Student: Which surface of the SnoaL-like domain-containing protein does this antibody Fv cover?

Tutor: It covers an aspartate-rich loop and a neighboring, largely hydrophobic patch of helix and loops. All structures and binding outcomes here are predicted rather than measured.

Student: The target sequence is: MSVIEAYNEAWDSGNVEALENIIHDDCVFNPHVGGITMSKSDILGFVMSGNTPTSEHNRILFENDEVGVAHSIVHFANDSDSEAVMSFMRFKDGQIISMETGATPLSDDYKLIGSDD

The starting Fv is: VH: EVQLLESGGGLVQPGGSLRLSCAASGFTFSKYRMSWVRQAPGKGLEWVSSINSVKGSAYYADSVKGRFTISRDNSKNTLYLQMNSLRAEDTAVYYCARLPYRGSAFNHYMDVWGQGTTVTVSS VL: QAVLTQPASLSASPGASASLTCTLRSGINVGRYLIYWYQQKPGSPPQYLLRYFSDDYKQQGSGVPSRFSGSKDASANAGILLISGLQSEDEADYYCMIYYNKRRVFGGGTKLTVL

Predicted starting complex, target first:
């Protein structure tokens, strides 16, 4: 199982123990929202809050031992628009040591790769 | 200068209707989620409704669901609140407020507020 | 039972510090929520002050002086707004807010008097 696959599964199930093993202790996550970054403890605390977004249509665009690129559709547990999210991850010792994301809010004009339009 | 200006408040009898408007200026209105928050005389803040920017999905407090309708017209930079079946407990100052463009899990604060418009529901 | 509870009033002297609490209902863990704070001066609309989740994850509102800061007291299950170096213009109502159960929920507010 790839690191990205393990991450997505643990995230979607809220499995904090699995995330502790997947996320490097020195991890920095930059969501490019509000000028903030998140540490490993921040990520785990967010998951434990129960306000974790869900994802669907998860695609691994590239993955090797050093980096990973993924795309997913994210649904928030709040009044935010769902987003198409591109993630860039770096790995160290088989763990995620950095992640940053870019996102496009979904609209009728947004089309997934392989859709009819 | 970012500004929000509410209008349409007034005195109305129970069971009546009012439509509030909020004129926005100084920012790209179509990119921002918007909200209504009310404050009854001498009371605290109560969130009423929010509308997102992209699909226009609307969200309501339980106390107003089914009676109030939030909407927006991006071509006019205007937010609306249609209030029907008004009750005495709807008496309040109604504030228009802006939410950050991208909400995600973390951006639920209201960073710009209007001056408010007063709705009084009384016989 | 209210989701958020704030003391109705608090008094403090100019130059001192005030610690405003926002206590979450039993069963709602403060450690898992962003706590948002607003100030409202008489006759004016509310103004966003700051949000706090942890020391590594917090944000000051635009133009808000650094003497305003957030924290949490896990043993009291409470968010804290600390105002240091109190000035007369800090006399206002202060509201906390969380996003809970698909709604924005405000506390009842604390009236801060600077004597």
């Amino acid at each position: 199982m790839s690191v990205i696959e393990a991450y997505n599964e643990a995230w979607d199930s809220g499995n904090v123990e699995a995330l502790e093993n997947i996320i490097h202790d020195d991890c920095v996550f930059n969501p490019h929202v509000g000028g903030i970054t998140m540490s490993k403890s921040d990520i785990l605390g967010f998951v434990m809050s129960g306000n974790t977004p869900t994802s669907e249509h998860n695609r691994i665009l590239f993955e090797n031992d050093e980096v990973g690129v993924a795309h997913s559709i994210v649904h928030f547990a709040n009044d935010s628009d769902s987003e198409a999210v591109m993630s860039f991850m770096r790995f160290k010792d088989g763990q995620i040591i950095s992640m940053e994301t870019g996102a496009t809010p979904l609209s009728d004009d947004y089309k997934l790769i392989g859709s009819d339009d | 200068e970012v500004q929000l200006l509410e209008s349409g408040g007034g005195l109305v009898q129970p069971g009546g209707s009012l439509r509030l408007s909020c004129a926005a200026s100084g920012f790209t209105f179509s990119k921002y989620r918007m909200s209504w928050v009310r404050q009854a005389p001498g009371k605290g803040l109560e969130w009423v409704s929010s509308i997102n920017s992209v699909k226009g999905s609307a969200y309501y407090a339980d106390s107003v669901k089914g009676r109030f309708t939030i909407s927006r017209d991006n071509s006019k930079n205007t937010l609306y609140l249609q209030m029907n079946s008004l009750r005495a407990e709807d008496t309040a100052v109604y504030y228009c407020a802006r939410l950050p463009y991208r909400g995600s899990a973390f951006n639920h604060y209201m960073d710009v507020w209007g001056q408010g418009t007063t709705v009084t529901v009384s016989s | 039972q209210a989701v958020l509870t704030q003391p109705a009033s608090l008094s403090a002297s100019p130059g001192a510090s005030a610690s405003l609490t926002c206590t979450l209902r039993s069963g709602i863990n403060v450690g898992r929520y962003l706590i948002y704070w607003y100030q409202q001066k008489p006759g004016s609309p509310p103004q966003y002050l700051l949000r706090y989740f942890s020391d590594d994850y917090k944000q000051q509102g635009s133009g808000v002086p650094s003497r305003f800061s957030g924290s949490k007291d896990a043993s009291a299950n409470a968010g804290i707004l600390l105002i240091s170096g109190l000035q007369s213009e800090d006399e206002a109502d202060y509201y906390c807010m969380i996003y809970y159960n698909k709604r924005r929920v405000f506390g009842g507010g604390t009236k801060l008097t600077v004597l």

Tutor: Numbering is sequential along each chain. H: and L: mark the antibody's heavy and light chains, and unprefixed residues belong to the target.

Student: H:Tyr59 rests against Asp79, while H:Asn107 grazes Val33 and Gly34. Does the candidate with H:p.Tyr59Thr and H:p.Asn107Tyr show enhanced affinity over the start?

Tutor: No, predicted affinity is diminished, and no reliable pose emerges. Either removing the first ring or adding the second could be responsible.

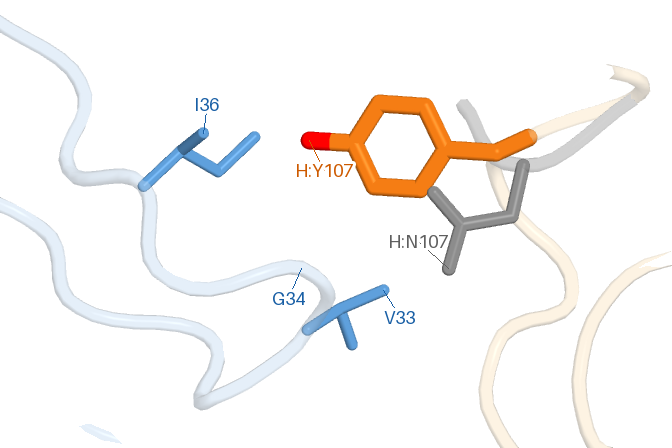
H:p.Asn107Tyr is laid onto the earlier pose near Val33, Gly34 and Ile36, with the old side chain gray, the new one orange and target residues blue. Only one of the repeated predictions is pictured each time, with dashes for its possible hydrogen bonds; only those that persist from model to model count as bonds in the text.

Student: L:Ser54 hydrogen-bonds to Asp42. Can I order L:p.Ser54Phe without worrying about losing binding?

Tutor: Yes, predicted binding holds steady. The ring meets Gly45, perhaps offsetting the lost bond. The start remains the current lead.

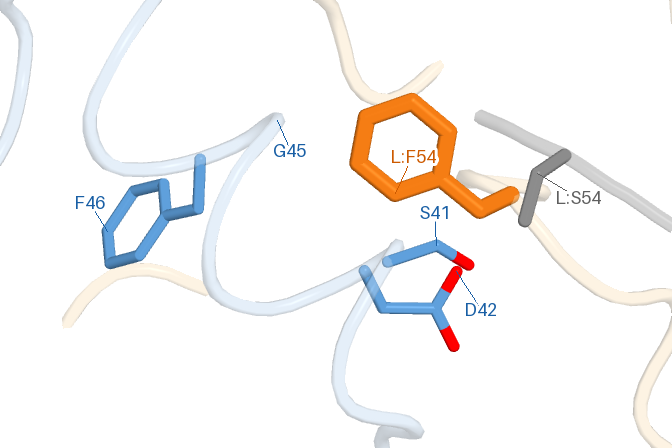
L:p.Ser54Phe is shown with Asp42, Gly45 and Phe46.

Student: H:Arg33 forms a salt bridge with Asp79, H:Lys55 brushes Asp81 and Leu106, L:Asp56 sits near Asp42, and L:Tyr99 contacts Asn78 and Asp79's backbone. Should I expect H:p.Arg33His, H:p.Lys55Tyr, L:p.Asp56Arg and L:p.Tyr99Lys together to boost binding?

Tutor: No, expect a decline. The pose is uncertain, and losing the salt bridge is only one possible cause.

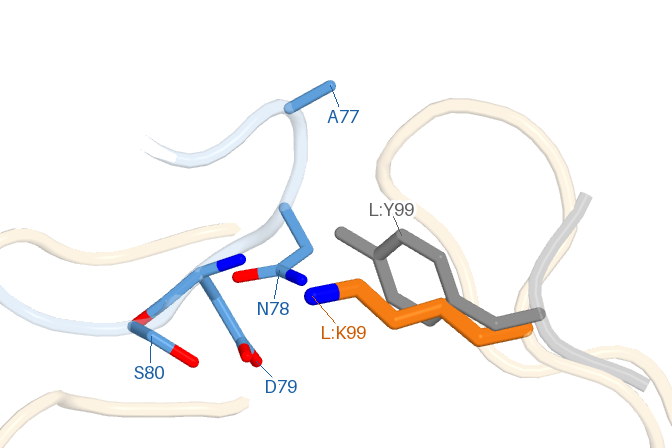
L:p.Tyr99Lys is overlaid on the earlier pose beside Asn78 and Asp79.

Student: H:Gly103, in CDR-H3, just reaches Ser80. Would H:p.Gly103Asp be preferred over the current lead?

Tutor: No, the current lead is predicted to bind better. There is no dependable pose, but nearby target carboxylates may repel the added charge.

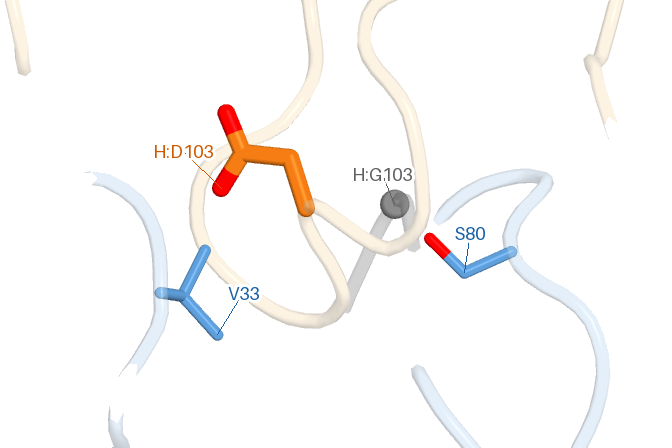
H:p.Gly103Asp is shown with Val33 and Ser80.

Student: H:Phe106 leans on Met38. Is binding impaired by H:p.Phe106Asn combined with H:p.Arg33Tyr, H:p.Lys55His and H:p.Gly103Tyr, at those positions facing the acidic loop?

Tutor: Yes, predicted binding is impaired, with no trustworthy pose. Losing hydrophobic packing and a salt bridge could both matter.

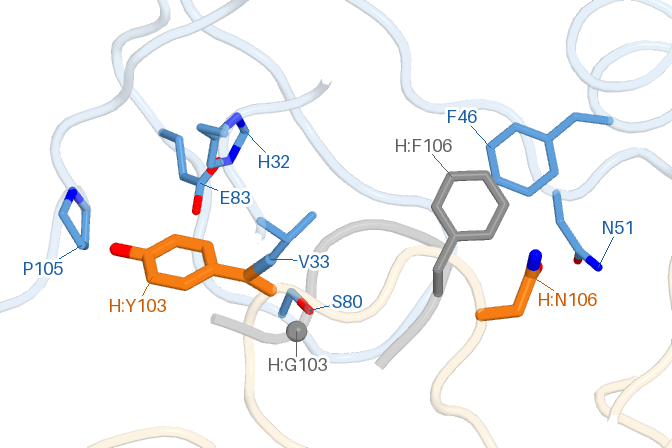
H:p.Gly103Tyr and H:p.Phe106Asn appear with Val33, Phe46 and Ser80.

Student: Does H:p.Tyr59Asn alone, replacing the ring against Asp79, enhance affinity?

Tutor: No, computed affinity is diminished. The pose is unresolved, but both smaller replacements fare worse, suggesting that the ring supports this loop.

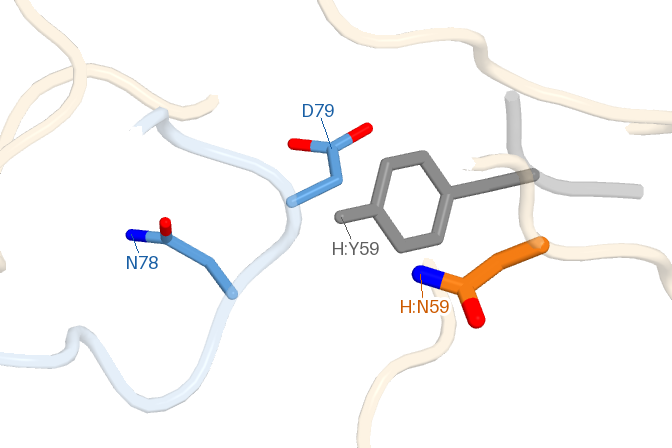
H:p.Tyr59Asn is shown with Asn78 and Asp79.

Student: H:Asn52 bonds to Asp81, and H:Arg102 engages Pro31, Val33 and Glu83. L:Arg32 contacts Met48 and Ser49, while L:Tyr33 skims Ser49 and Asn51. Can I safely order H:p.Asn52Phe, H:p.Arg102Ala, L:p.Arg32Asp and L:p.Tyr33Phe together?

Tutor: No, binding is expected to drop. Several hydrogen-bonding groups disappear at once, and without a credible pose the cause stays open.

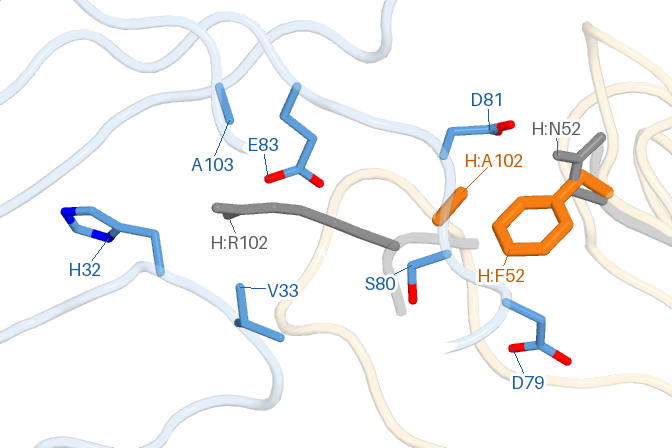
H:p.Arg102Ala and H:p.Asn52Phe are laid onto the earlier pose near Val33, Asp81 and Glu83.

Student: L:Arg104, in CDR-L3, also forms a salt bridge with Asp79. Should I expect a boost from L:p.Arg104Lys?

Tutor: No, expect a decline. No clear pose emerges, but since lysine keeps the charge, arginine's reach or forked hydrogen-bonding group probably matters.

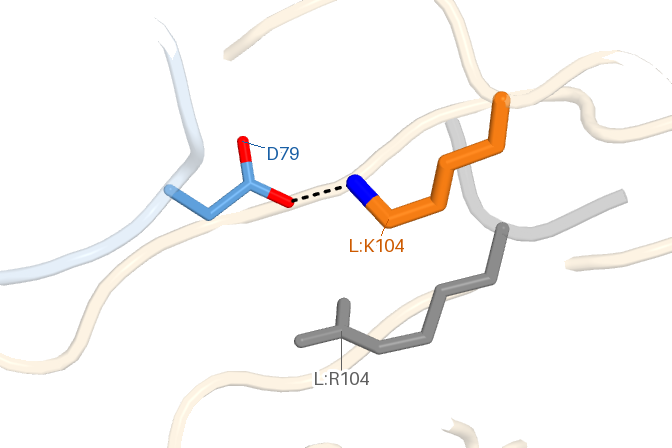
L:p.Arg104Lys is shown with Asp79.

Student: L:Tyr57, in CDR-L2, lies against Ile36. Would L:p.Tyr57Phe be preferred for engaging the target?

Tutor: Yes, it is predicted to bind better and becomes the current lead. Phenylalanine touches Ile36, Met38 and Asp42. Shedding the hydroxyl probably lets the ring settle into this greasy patch.

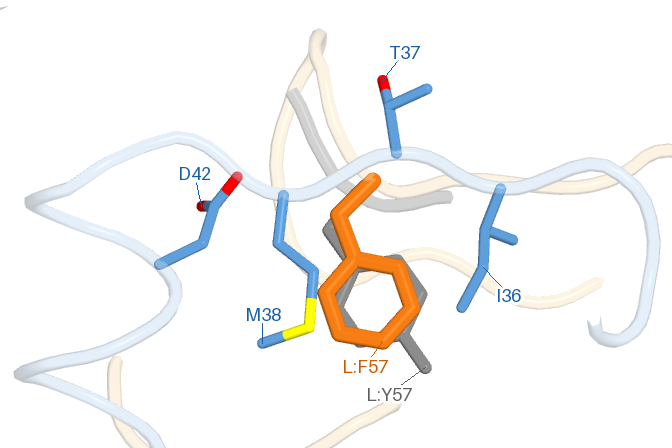
L:p.Tyr57Phe appears with Ile36, Met38 and Asp42.

Student: H:Arg33 now bonds to Ser80 as well as pairing with Asp79. Is binding impaired by H:p.Arg33Tyr alone?

Tutor: Yes, modelled binding is impaired. Tyrosine contacts Ser80 and hydrogen-bonds to Asp81, but that apparently cannot replace the charge pairing.

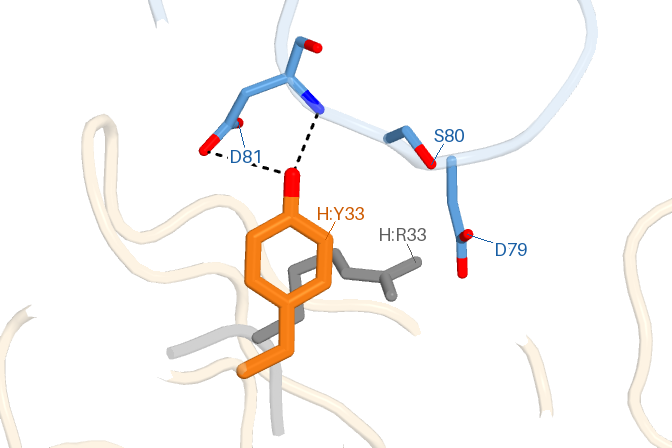
H:p.Arg33Tyr is shown with Asp79, Ser80 and Asp81.

Student: L:Arg32, in CDR-L1, rests on Met48 and Ser49. Does L:p.Arg32Tyr show enhanced affinity over the current lead?

Tutor: Yes, predicted affinity is enhanced, and the substitution carries forward. The ring also covers Gly45, whose lack of a side chain may leave room for a flat face against the helix.

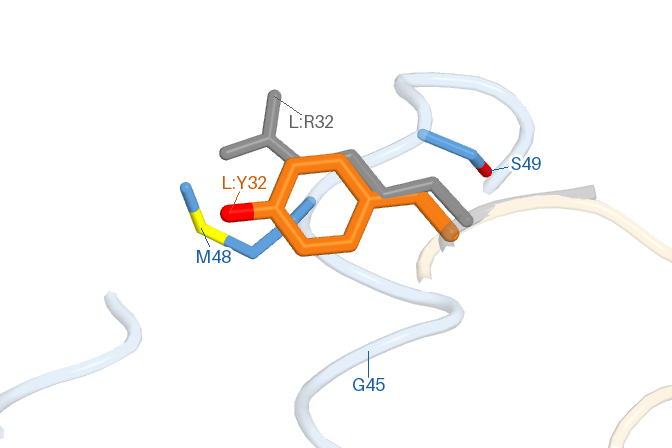
L:p.Arg32Tyr is shown with Gly45, Met48 and Ser49.

Student: Can I replace that ring through L:p.Tyr32Trp, and the glycine grazing Ser80 through H:p.Gly103Gln, without losing binding?

Tutor: Yes, predicted binding improves, making this the current lead. Tryptophan keeps the same helix contacts. Glutamine touches Ser80, Asp81 and Glu83, hydrogen-bonding to Asp81's side chain and backbone. A neutral donor plausibly suits this acidic site, though neither substitution is tested alone.

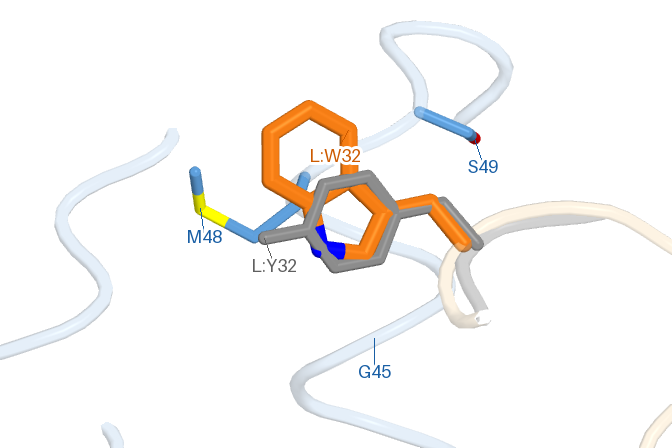
L:p.Tyr32Trp appears with Gly45, Met48 and Ser49.

Student: L:Phe57 covers Ile36 and Met38, while L:Tyr99 touches Asn78 and makes a backbone hydrogen bond with Asn51. Should I expect L:p.Phe57Arg with L:p.Tyr99Ala to boost binding?

Tutor: No, expect a steep decline. No convincing pose remains. Putting charge on the hydrophobic patch and removing the ring beside Asn78 may both hurt.

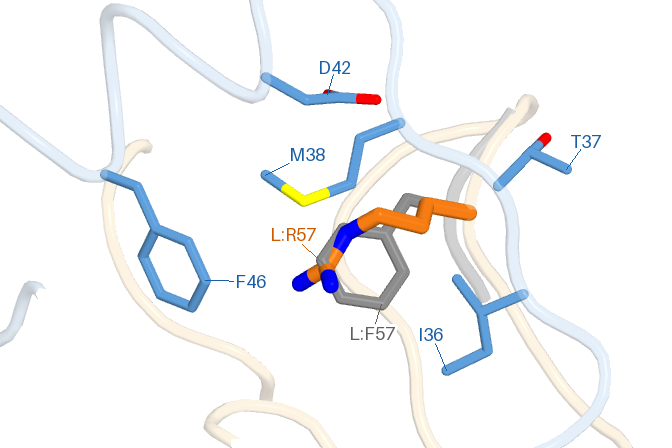
L:p.Phe57Arg is shown with Ile36, Met38 and Asp42.

Student: H:Ala105 nestles against Phe46 and Phe76. Would H:p.Ala105Glu be preferred over the current lead?

Tutor: No, neither is predicted to bind better, so the current lead stays. Glutamate also reaches Pro53, but the cost of burying charge may cancel that gain.

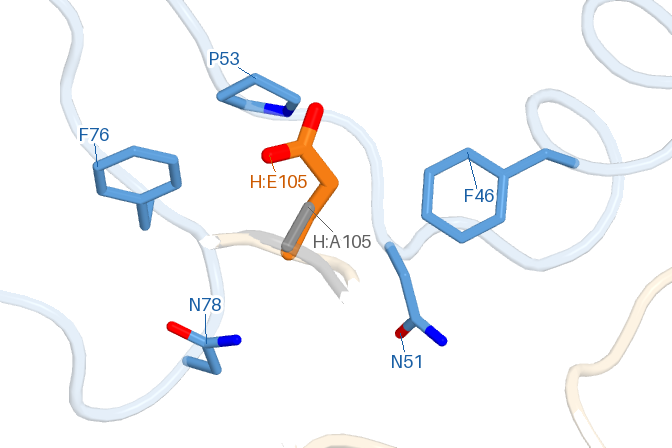
H:p.Ala105Glu appears with Phe46, Pro53 and Phe76.

Student: H:Arg102 now contacts Val33 and His32's backbone, H:His108 bonds to Asn78, and L:Trp32 covers the helix. Is binding impaired by combining H:p.Arg102Trp, H:p.His108Asn and L:p.Trp32Tyr with that same H:p.Ala105Glu?

Tutor: Not at all; predicted binding is enhanced, and all four carry forward. H:Trp102 lies on Val33, H:Glu105 adds Pro53, H:Asn108 keeps the Asn78 bond, and L:Tyr32 keeps the helix contacts. Tryptophan may suit hydrophobic Val33, but the contacts do not clearly explain the gain.

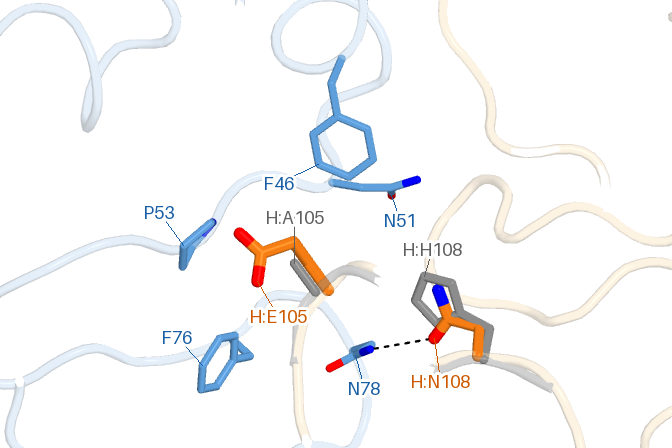
H:p.Ala105Glu and H:p.His108Asn appear with Phe46, Pro53, Phe76 and Asn78.

Student: L:Tyr32 again spans Gly45, Met48 and Ser49. Does L:p.Tyr32Val enhance affinity?

Tutor: No, computed affinity is diminished. Valine touches the same residues, but L:Tyr33 loses Ser49 and L:Phe53 loses Phe46. A broad ring may seat the light chain better.

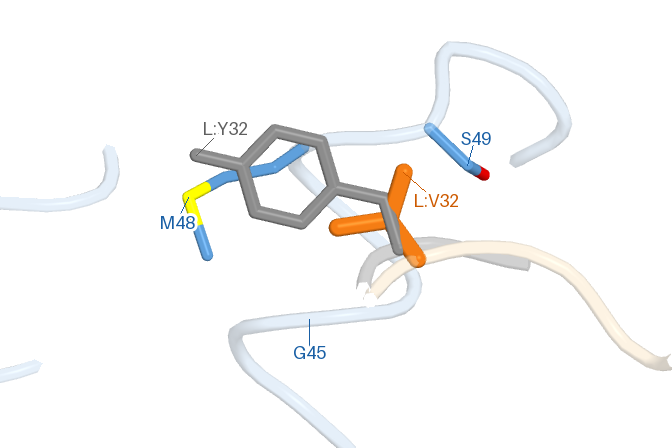
L:p.Tyr32Val is shown with Gly45, Met48 and Ser49.

Student: Which candidate is best overall?

Tutor: The current lead, carrying H:p.Arg102Trp, H:p.Gly103Gln, H:p.Ala105Glu, H:p.His108Asn, L:p.Arg32Tyr and L:p.Tyr57Phe. It is predicted to bind far better than the start, with a confidently modelled interface.

Its sequence is: VH: EVQLLESGGGLVQPGGSLRLSCAASGFTFSKYRMSWVRQAPGKGLEWVSSINSVKGSAYYADSVKGRFTISRDNSKNTLYLQMNSLRAEDTAVYYCARLPYWQSEFNNYMDVWGQGTTVTVSS VL: QAVLTQPASLSASPGASASLTCTLRSGINVGYYLIYWYQQKPGSPPQYLLRYFSDDFKQQGSGVPSRFSGSKDASANAGILLISGLQSEDEADYYCMIYYNKRRVFGGGTKLTVL

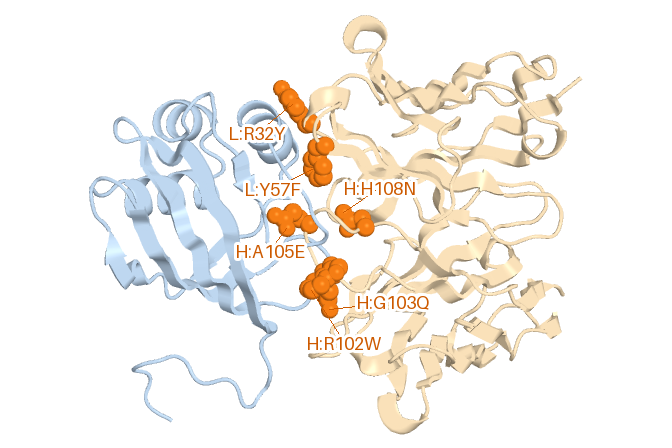
The whole final complex shows the target in pale blue and the binder in pale orange, with side chains that differ from the start as orange spheres.

Student: What does this target want from a binder?

Tutor: At the acidic loop, the predictions favor H:Arg33 and L:Arg104 pairing with Asp79, supported by the H:Tyr59 ring. The best design also offers neutral hydrogen-bonding partners, H:Asn52 and H:Gln103 for Asp81 and H:Asn108 for Asn78, though their separate contributions are untested.

On the hydrophobic patch, they favor aromatics: L:Phe57 against Ile36 and Met38, and tyrosine or tryptophan at L:32 over Gly45, Met48 and Ser49. H:Trp102 and H:Phe106 fit that pattern, with evidence only from combined substitutions.

They disfavor replacing either Asp79-binding arginine, shrinking the rings at H:59 or L:32, and placing aspartate at H:103. Extra contacts alone, as at H:105, need not improve predicted binding.